# Designing a minibinder against a Clostridium DUF7662 protein

A protein surface that mixes aromatic rings, lysines and exposed backbone poses a problem of chemical bookkeeping. Nonpolar atoms gain from being covered, whereas polar groups lose their water when buried and need new partners in return. A binder has to meet both demands with one fold. The target here, a DUF7662 domain-containing protein from Clostridium, presented such a surface across short helices and their connecting loops.

Target sequence: MINDYKFQKLMDFFKQNQGNEIRLAYAEIEKIVGFKLCPSAYKYRPYWNSTKTHTITRAWIENGWKISYLKLGEYIEFKRD

Starting binder, a 69-residue minibinder: QKYSEIVIDYDLYDSERNGETYIGIIVFVKRNDEPEVYKIKDVKVRGGKEEVKRILKETYEETLKELNQ

All structures were computed, and every effect on binding was inferred from those models rather than measured. Each round mutated the incumbent, meaning the best design so far, and was compared with it.

The starting binder faced the target with three strands. On the first, its Asp9 sat against target Cys38, Pro39 and Ser40, while its Asp11 and Tyr13 met target Lys6 and Phe35. The second strand lay against target Tyr44 and Tyr47, and the third reached from Tyr44 toward target Thr55.

## The first strand and the following loop

Round 1 evaluated Leu12 to Pro, and this binder was predicted to bind far more weakly than the incumbent. The leucine had only grazed target Phe35, yet the mutant could not be placed reliably on the target. Proline lacks a backbone NH and fits poorly within a strand, so it probably disturbed the segment carrying the binder's Asp11 and Tyr13.

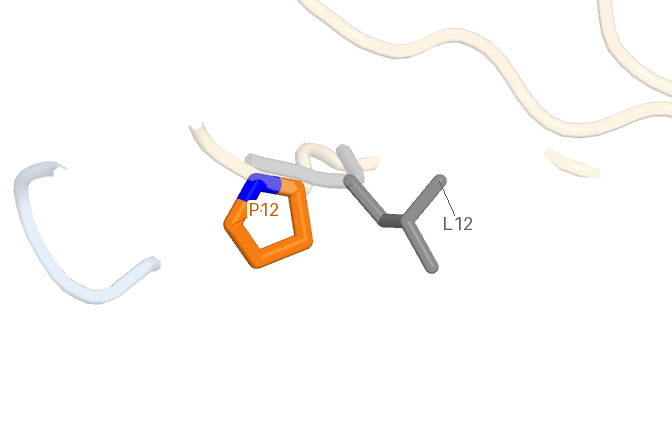
Leu12 to Pro, with no target residue near enough to draw; close-ups show old side chains in gray, new ones in orange and target residues in blue. Each close-up shows one of several predicted models, with close polar atoms joined by dashes; only those that persist from model to model count as bonds in the text.

In round 2, the models suggested that Ser15 to Arg would severely compromise binding. The serine had hydrogen-bonded to target Asp4. Arginine might seem a natural partner for an aspartate, but no dependable complex emerged. Its long side chain may have lacked room beside the target's N-terminus.

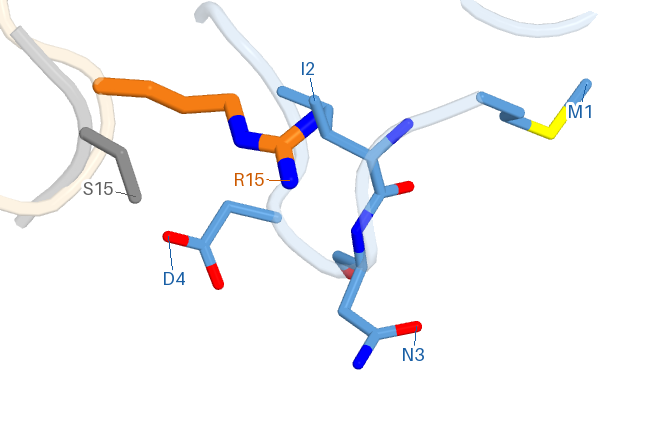
Ser15 to Arg, laid onto the earlier design's pose, beside target Met1, Ile2, Asn3 and Asp4.

Round 3 combined Glu16 to Pro with Glu20 to Lys, giving a binder that was probably much tighter than the incumbent. In the loop, Glu16 had formed a salt bridge with target Lys9, whereas the proline rested against target Gln8. The binder's Arg17 also lost its salt bridge to target Asp4. Position 20, on the second strand, made no steady contact as either residue.

These contacts do not explain the gain, although they suggest that exposed salt bridges were worth little here. A change in loop shape or overall charge could have contributed, and neither mutation can take the credit alone. Both were carried forward.

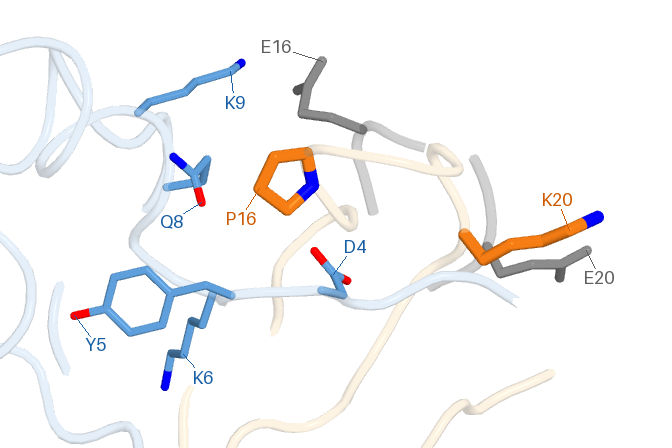
Glu16 to Pro and Glu20 to Lys, with target Asp4, Tyr5, Lys6, Gln8 and Lys9.

## The acidic residues of the first strand

With Asp9 to Tyr in round 4, predicted binding deteriorated sharply. The aspartate had nestled against target Cys38, Pro39 and Ser40, hydrogen-bonding to both the backbone and the side chain of Ser40. A small carboxylate is well suited to accepting such bonds at the start of a helix. The bulky ring presumably could not reproduce that arrangement, and the model found no convincing way to dock the mutant.

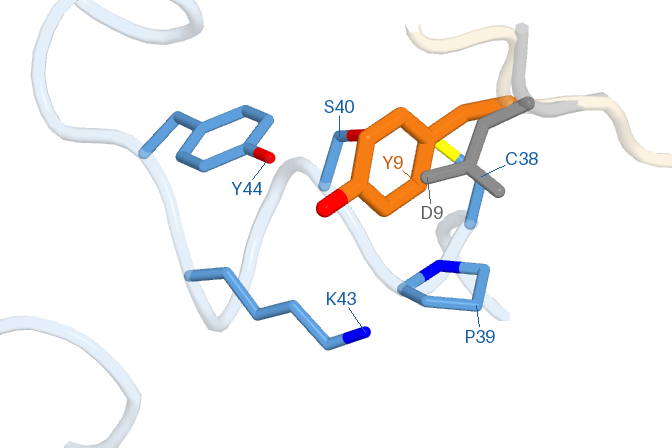
Asp9 to Tyr, laid onto the earlier design's pose, with target Cys38, Pro39, Ser40, Lys43 and Tyr44.

The outcome of round 5, Asp9 to Glu, was a large predicted loss of binding. Glutamate kept the charge and added just one methylene, yet its complex was also too uncertain to interpret. Taken with the tyrosine result, this implied that the site at target Ser40 needed a carboxylate at a particular distance from the binder's backbone.

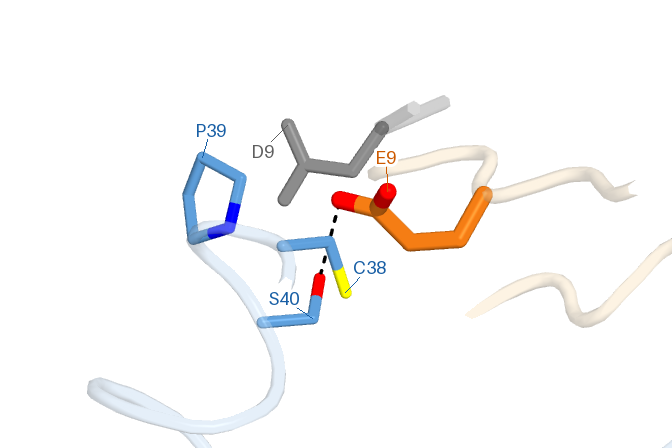
Asp9 to Glu, with target Cys38, Pro39 and Ser40.

Round 6 tested Asp11 to Glu, and this binder was predicted to bind more strongly than the incumbent. The aspartate already formed a salt bridge with target Lys6, touched target Phe35 and Cys38, and hydrogen-bonded to the Cys38 backbone. Glutamate preserved all of this, added packing against target Leu37 and Tyr47, and gained a hydrogen bond to Tyr47. The binder's Val37 also picked up target Pro46, and its Arg17 touched target Asp4.

The extra reach apparently let the carboxylate meet a fuller set of partners. The same lengthening had thus given opposite results at binder positions 9 and 11. Glu11 joined the incumbent.

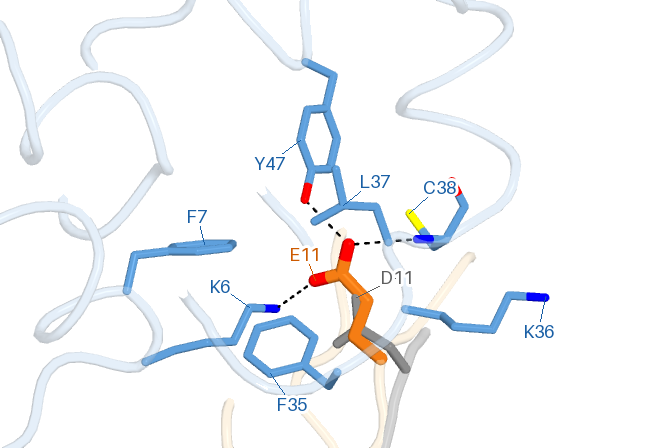
Asp11 to Glu, with target Lys6, Phe7, Phe35, Lys36, Leu37, Cys38 and Tyr47.

## The sheet face and the rim of the site

In round 7, the computed effect of Ile26 to Phe was to weaken binding. Both side chains lay against target Tyr47 from the second strand, so the larger ring found no new partner. The backbone of binder Gly24 lost a hydrogen bond to target Lys6, while binder Glu11 and Pro16 gained packing against that lysine. The branched isoleucine may simply have fitted the space better, and it was retained.

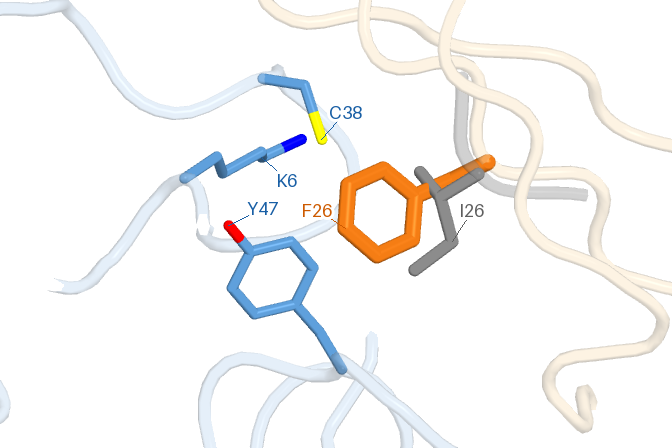
Ile26 to Phe, with target Lys6, Cys38 and Tyr47.

Round 8 made Ile40 to His, which was probably indistinguishable from the incumbent. On the third strand, isoleucine had touched target Thr55. Histidine instead lay against target His54 and hydrogen-bonded to the backbone of target Thr53, apparently an even trade, and Ile40 stayed. The bond from binder Gly24 to target Lys6 disappeared here too, so its loss alone was an unlikely explanation for round 7.

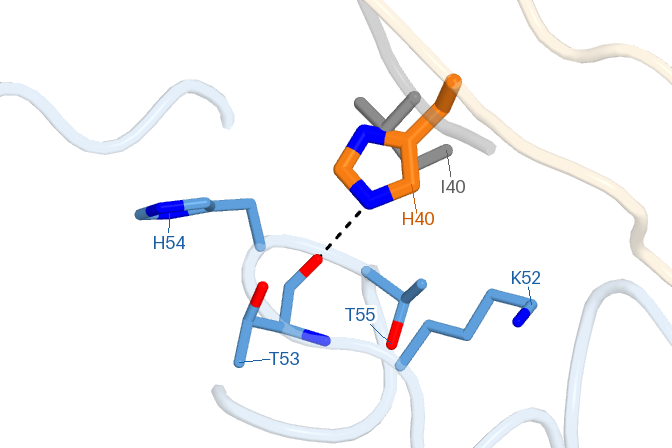
Ile40 to His, with target Lys52, Thr53, His54 and Thr55.

After Pro16 to Ser in round 9, predicted binding remained essentially unchanged. The proline's contact with target Gln8 gave way to hydrogen bonds from the serine's backbone and side chain to target Asp4. Since a flexible, polar residue did equally well, proline's rigidity was probably not what drove the gain in round 3. The incumbent kept Pro16.

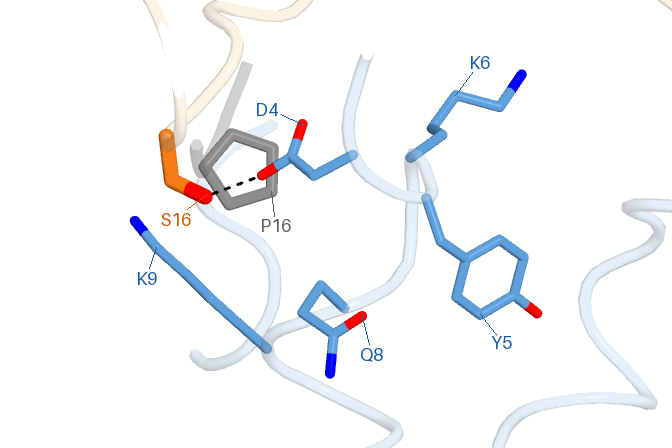
Pro16 to Ser, with target Asp4, Tyr5, Lys6, Gln8 and Lys9.

The predicted outcome of round 10, Tyr13 to Trp, was no real change in binding. Tryptophan kept the tyrosine's packing against target Lys6 and Phe35 and extended to target Ile2, Asp4 and Tyr5, while binder Pro16 lost touch with target Gln8. Covering more of the target's N-terminal region brought no evident reward, and the mutation was not adopted.

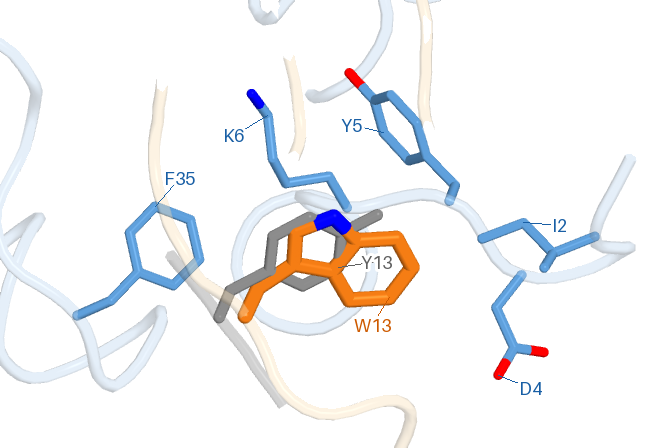
Tyr13 to Trp, with target Ile2, Asp4, Tyr5, Lys6 and Phe35.

## Around target Lys6, Ser40 and Tyr44

Round 11 evaluated Asp9 to Glu together with Gly24 to Ser, and this binder was expected to bind far more weakly than the incumbent. No trustworthy complex showed what became of the hydrogen bonds from binder Asp9 to target Ser40, or from the binder's Gly24 backbone to target Lys6. Glu9 alone had produced a similar collapse, so the serine evidently did not rescue it, but its own effect remained unknown.

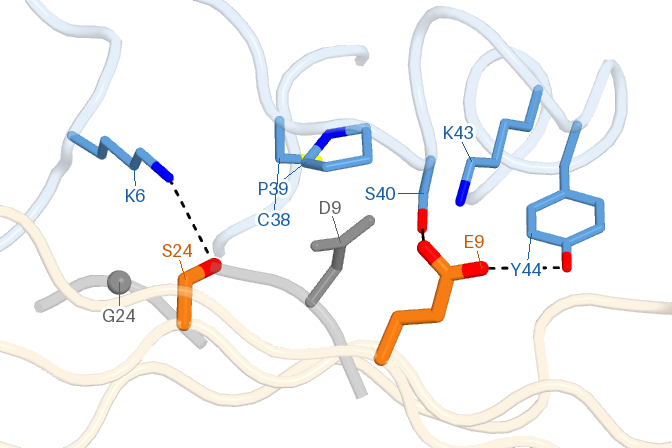
Asp9 to Glu and Gly24 to Ser, with target Lys6, Cys38, Pro39, Ser40, Lys43 and Tyr44.

In round 12, modelling indicated that Tyr13 to Arg with Lys30 to Asp would badly impair binding. Tyr13 had covered target Lys6 and Phe35, while Lys30, on the second strand, had packed against and hydrogen-bonded to target Tyr44. The double mutant had no well-defined placement. Arginine may have been repelled by target Lys6, or the short aspartate may have left Tyr44 uncovered, and the round could not separate these possibilities.

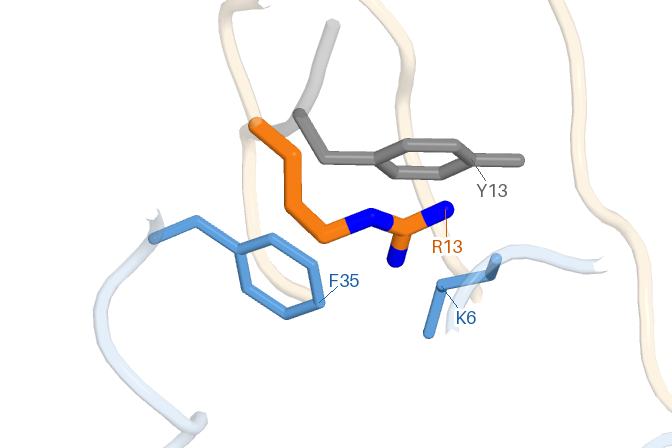
Tyr13 to Arg, laid onto the earlier design's pose, with target Lys6 and Phe35.

Round 13 brought Pro35 to Val, which was probably tighter than the incumbent. Both residues sat on the third strand against target Tyr44 and Pro46. Farther away, binder Pro16 and Arg17 moved from target Gln8 and Asp4 onto target Tyr5, binder Ser15 lost its hydrogen bond to Asp4, and binder Glu11 gained packing against target Lys6.

Unchanged partners at position 35 leave the cause uncertain. Valine favors strands and restores a backbone NH, so it may have regularized the sheet while preserving a nonpolar contact. Val35 was carried forward.

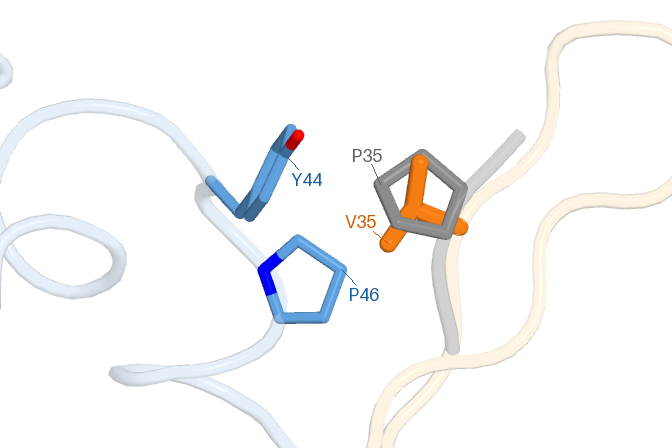
Pro35 to Val, with target Tyr44 and Pro46.

With Glu11 to Ile in round 14, computed binding fell steeply. Isoleucine still touched target Lys6, Phe35 and Cys38, but it could form neither the salt bridge to Lys6 nor the hydrogen bonds to the Cys38 backbone and target Tyr47. Contact with target Leu37 went as well. A new salt bridge from binder Asp42 to Lys6 did not compensate. Despite its nonpolar lining, this site seemed to require a partner for its polar groups.

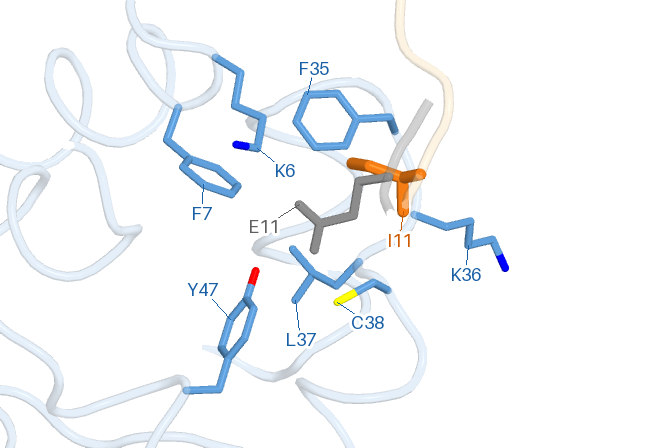
Glu11 to Ile, with target Lys6, Phe7, Phe35, Lys36, Leu37, Cys38 and Tyr47.

## The target's tyrosines and neighboring loops

The outcome of round 15, Lys30 to Phe, was no appreciable change in predicted binding. Phenylalanine kept the packing against target Tyr44 and gave up the lysine's hydrogen bond. That bond therefore looked dispensable, at least when a ring covered the tyrosine in place of lysine's long carbon chain. Lys30 remained.

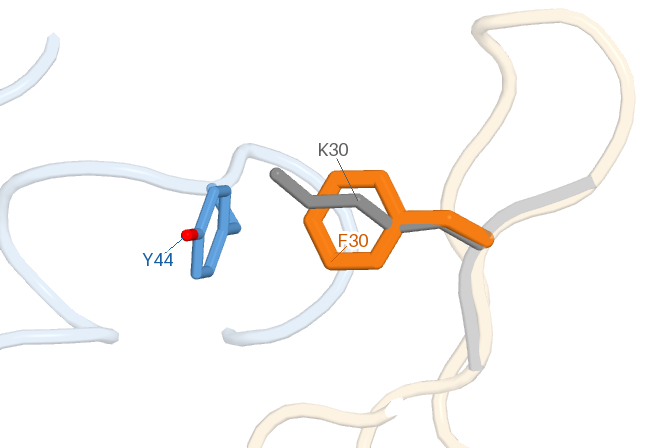
Lys30 to Phe, with target Tyr44.

Round 16 tested Tyr10 to Leu with Ile26 to Leu, and this binder was predicted to bind more weakly than the incumbent. Position 10, on the first strand, only brushed target Cys38 with either side chain. Leu26 kept target Tyr47 and added Cys38, but binder Asp9 lost its packing against target Ser40, and binder Val37 lost target Lys52. Both mutations may have altered how the sheet sat on the target, although neither could be blamed individually. The pair was discarded.

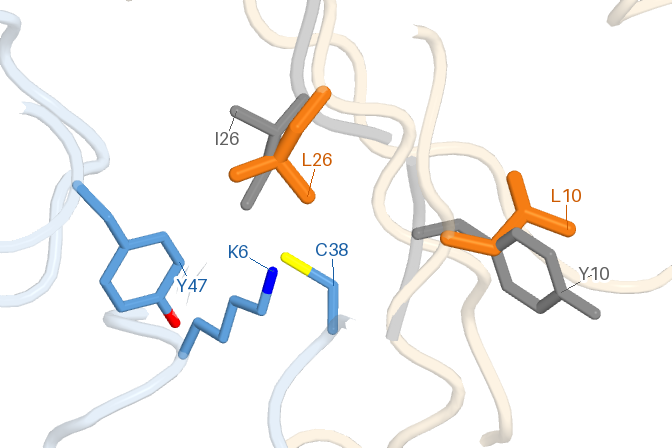
Tyr10 to Leu and Ile26 to Leu, with target Lys6, Cys38 and Tyr47.

In round 17, the prediction was that Glu11 to Gln would greatly compromise binding. Glutamine has nearly the shape of glutamate but no charge. It kept only a hydrogen bond to target Lys6 and packing against target Phe35, losing the contacts with target Leu37, Cys38 and Tyr47. Across the residues tried at position 11, the simplest inference was that negative charge secured the interaction and glutamate's length completed it.

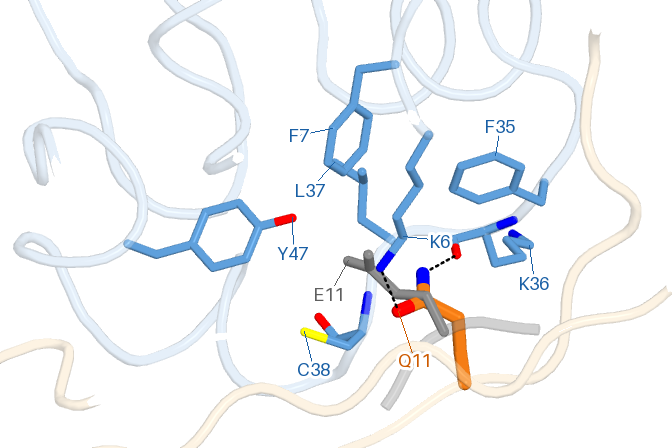
Glu11 to Gln, with target Lys6, Phe7, Phe35, Lys36, Leu37, Cys38 and Tyr47.

Round 18 made Tyr38 to Trp, which was probably on a par with the incumbent. Either ring on the third strand only skimmed target Lys52, so the added bulk had little to engage. Binder Phe28 gained a contact with target Pro46 without evident benefit, and Tyr38 stayed.

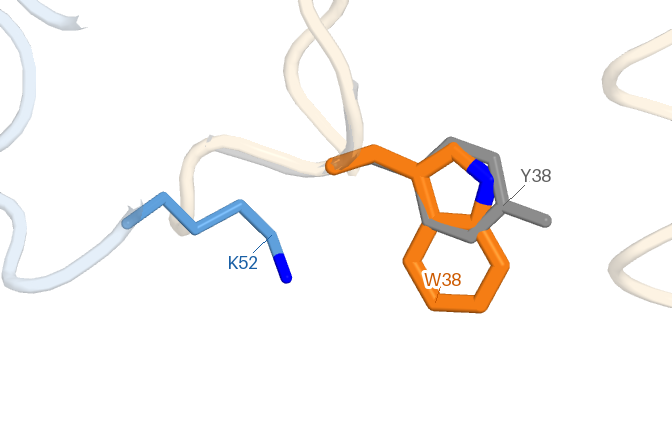
Tyr38 to Trp, with target Lys52.

After Val37 to Gly in round 19, predicted binding deteriorated greatly. From the third strand, valine had packed against target Pro46, Ser50 and Lys52, whereas glycine made no steady contact. Binder Phe28 reached Pro46 and binder Ser15 regained its bond to target Asp4, but these did not make up the deficit. Removing the side chain probably both emptied a packing site and loosened the strand, so the mutation was rejected.

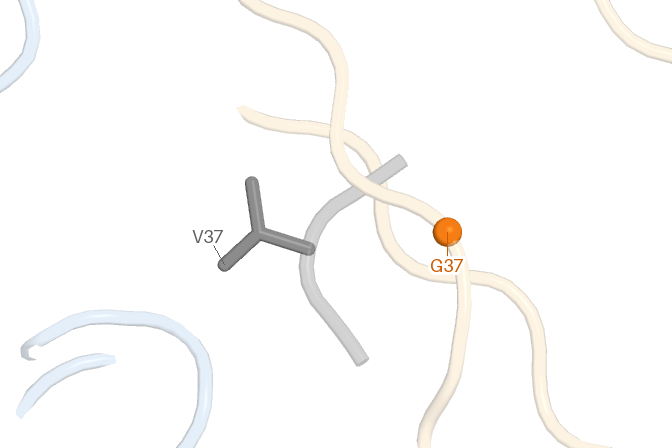
Val37 to Gly, with the old binder laid onto the new pose and no target residue near enough to draw.

## The whole interface

The best design was the incumbent from round 13, carrying Asp11 to Glu, Glu16 to Pro, Glu20 to Lys and Pro35 to Val. Its interface was modelled with confidence, and it was predicted to bind far better than the starting design.

Final binder: QKYSEIVIDYELYDSPRNGKTYIGIIVFVKRNDEVEVYKIKDVKVRGGKEEVKRILKETYEETLKELNQ

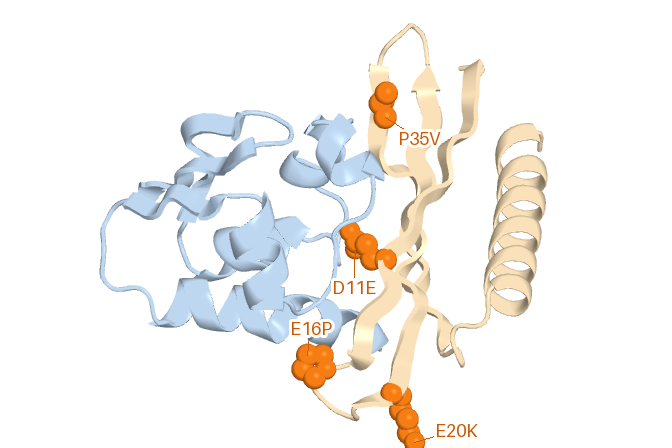
The final complex, with the target in pale blue, the binder in pale orange and side chains that differ from the start as orange spheres.

Above all, the predictions favored a pair of carboxylates of different lengths on the binder's first strand. Position 9 needed the short Asp to engage target Ser40. Position 11 did best with Glu, which linked target Lys6, the Cys38 backbone and Tyr47.

Around that pair, the models favored branched nonpolar residues on the binder, with Ile26 against target Tyr47, Val35 against target Tyr44 and Pro46, and Val37 against target Pro46, Ser50 and Lys52. Binder Phe28 also covered both tyrosines, although it was never varied. Other binder positions were more permissive, accepting Tyr or Trp at 13 and 38, Pro or Ser at 16, Lys or Phe at 30, and Ile or His at 40.

The predictions argued against lengthening the binder's Asp9, neutralizing its Glu11, or placing proline at 12, arginine at 15, phenylalanine at 26 or glycine at 37. Extra contacts at the rim earned little, and the favored binder was one that matched the target's central polar groups precisely from a well-packed sheet.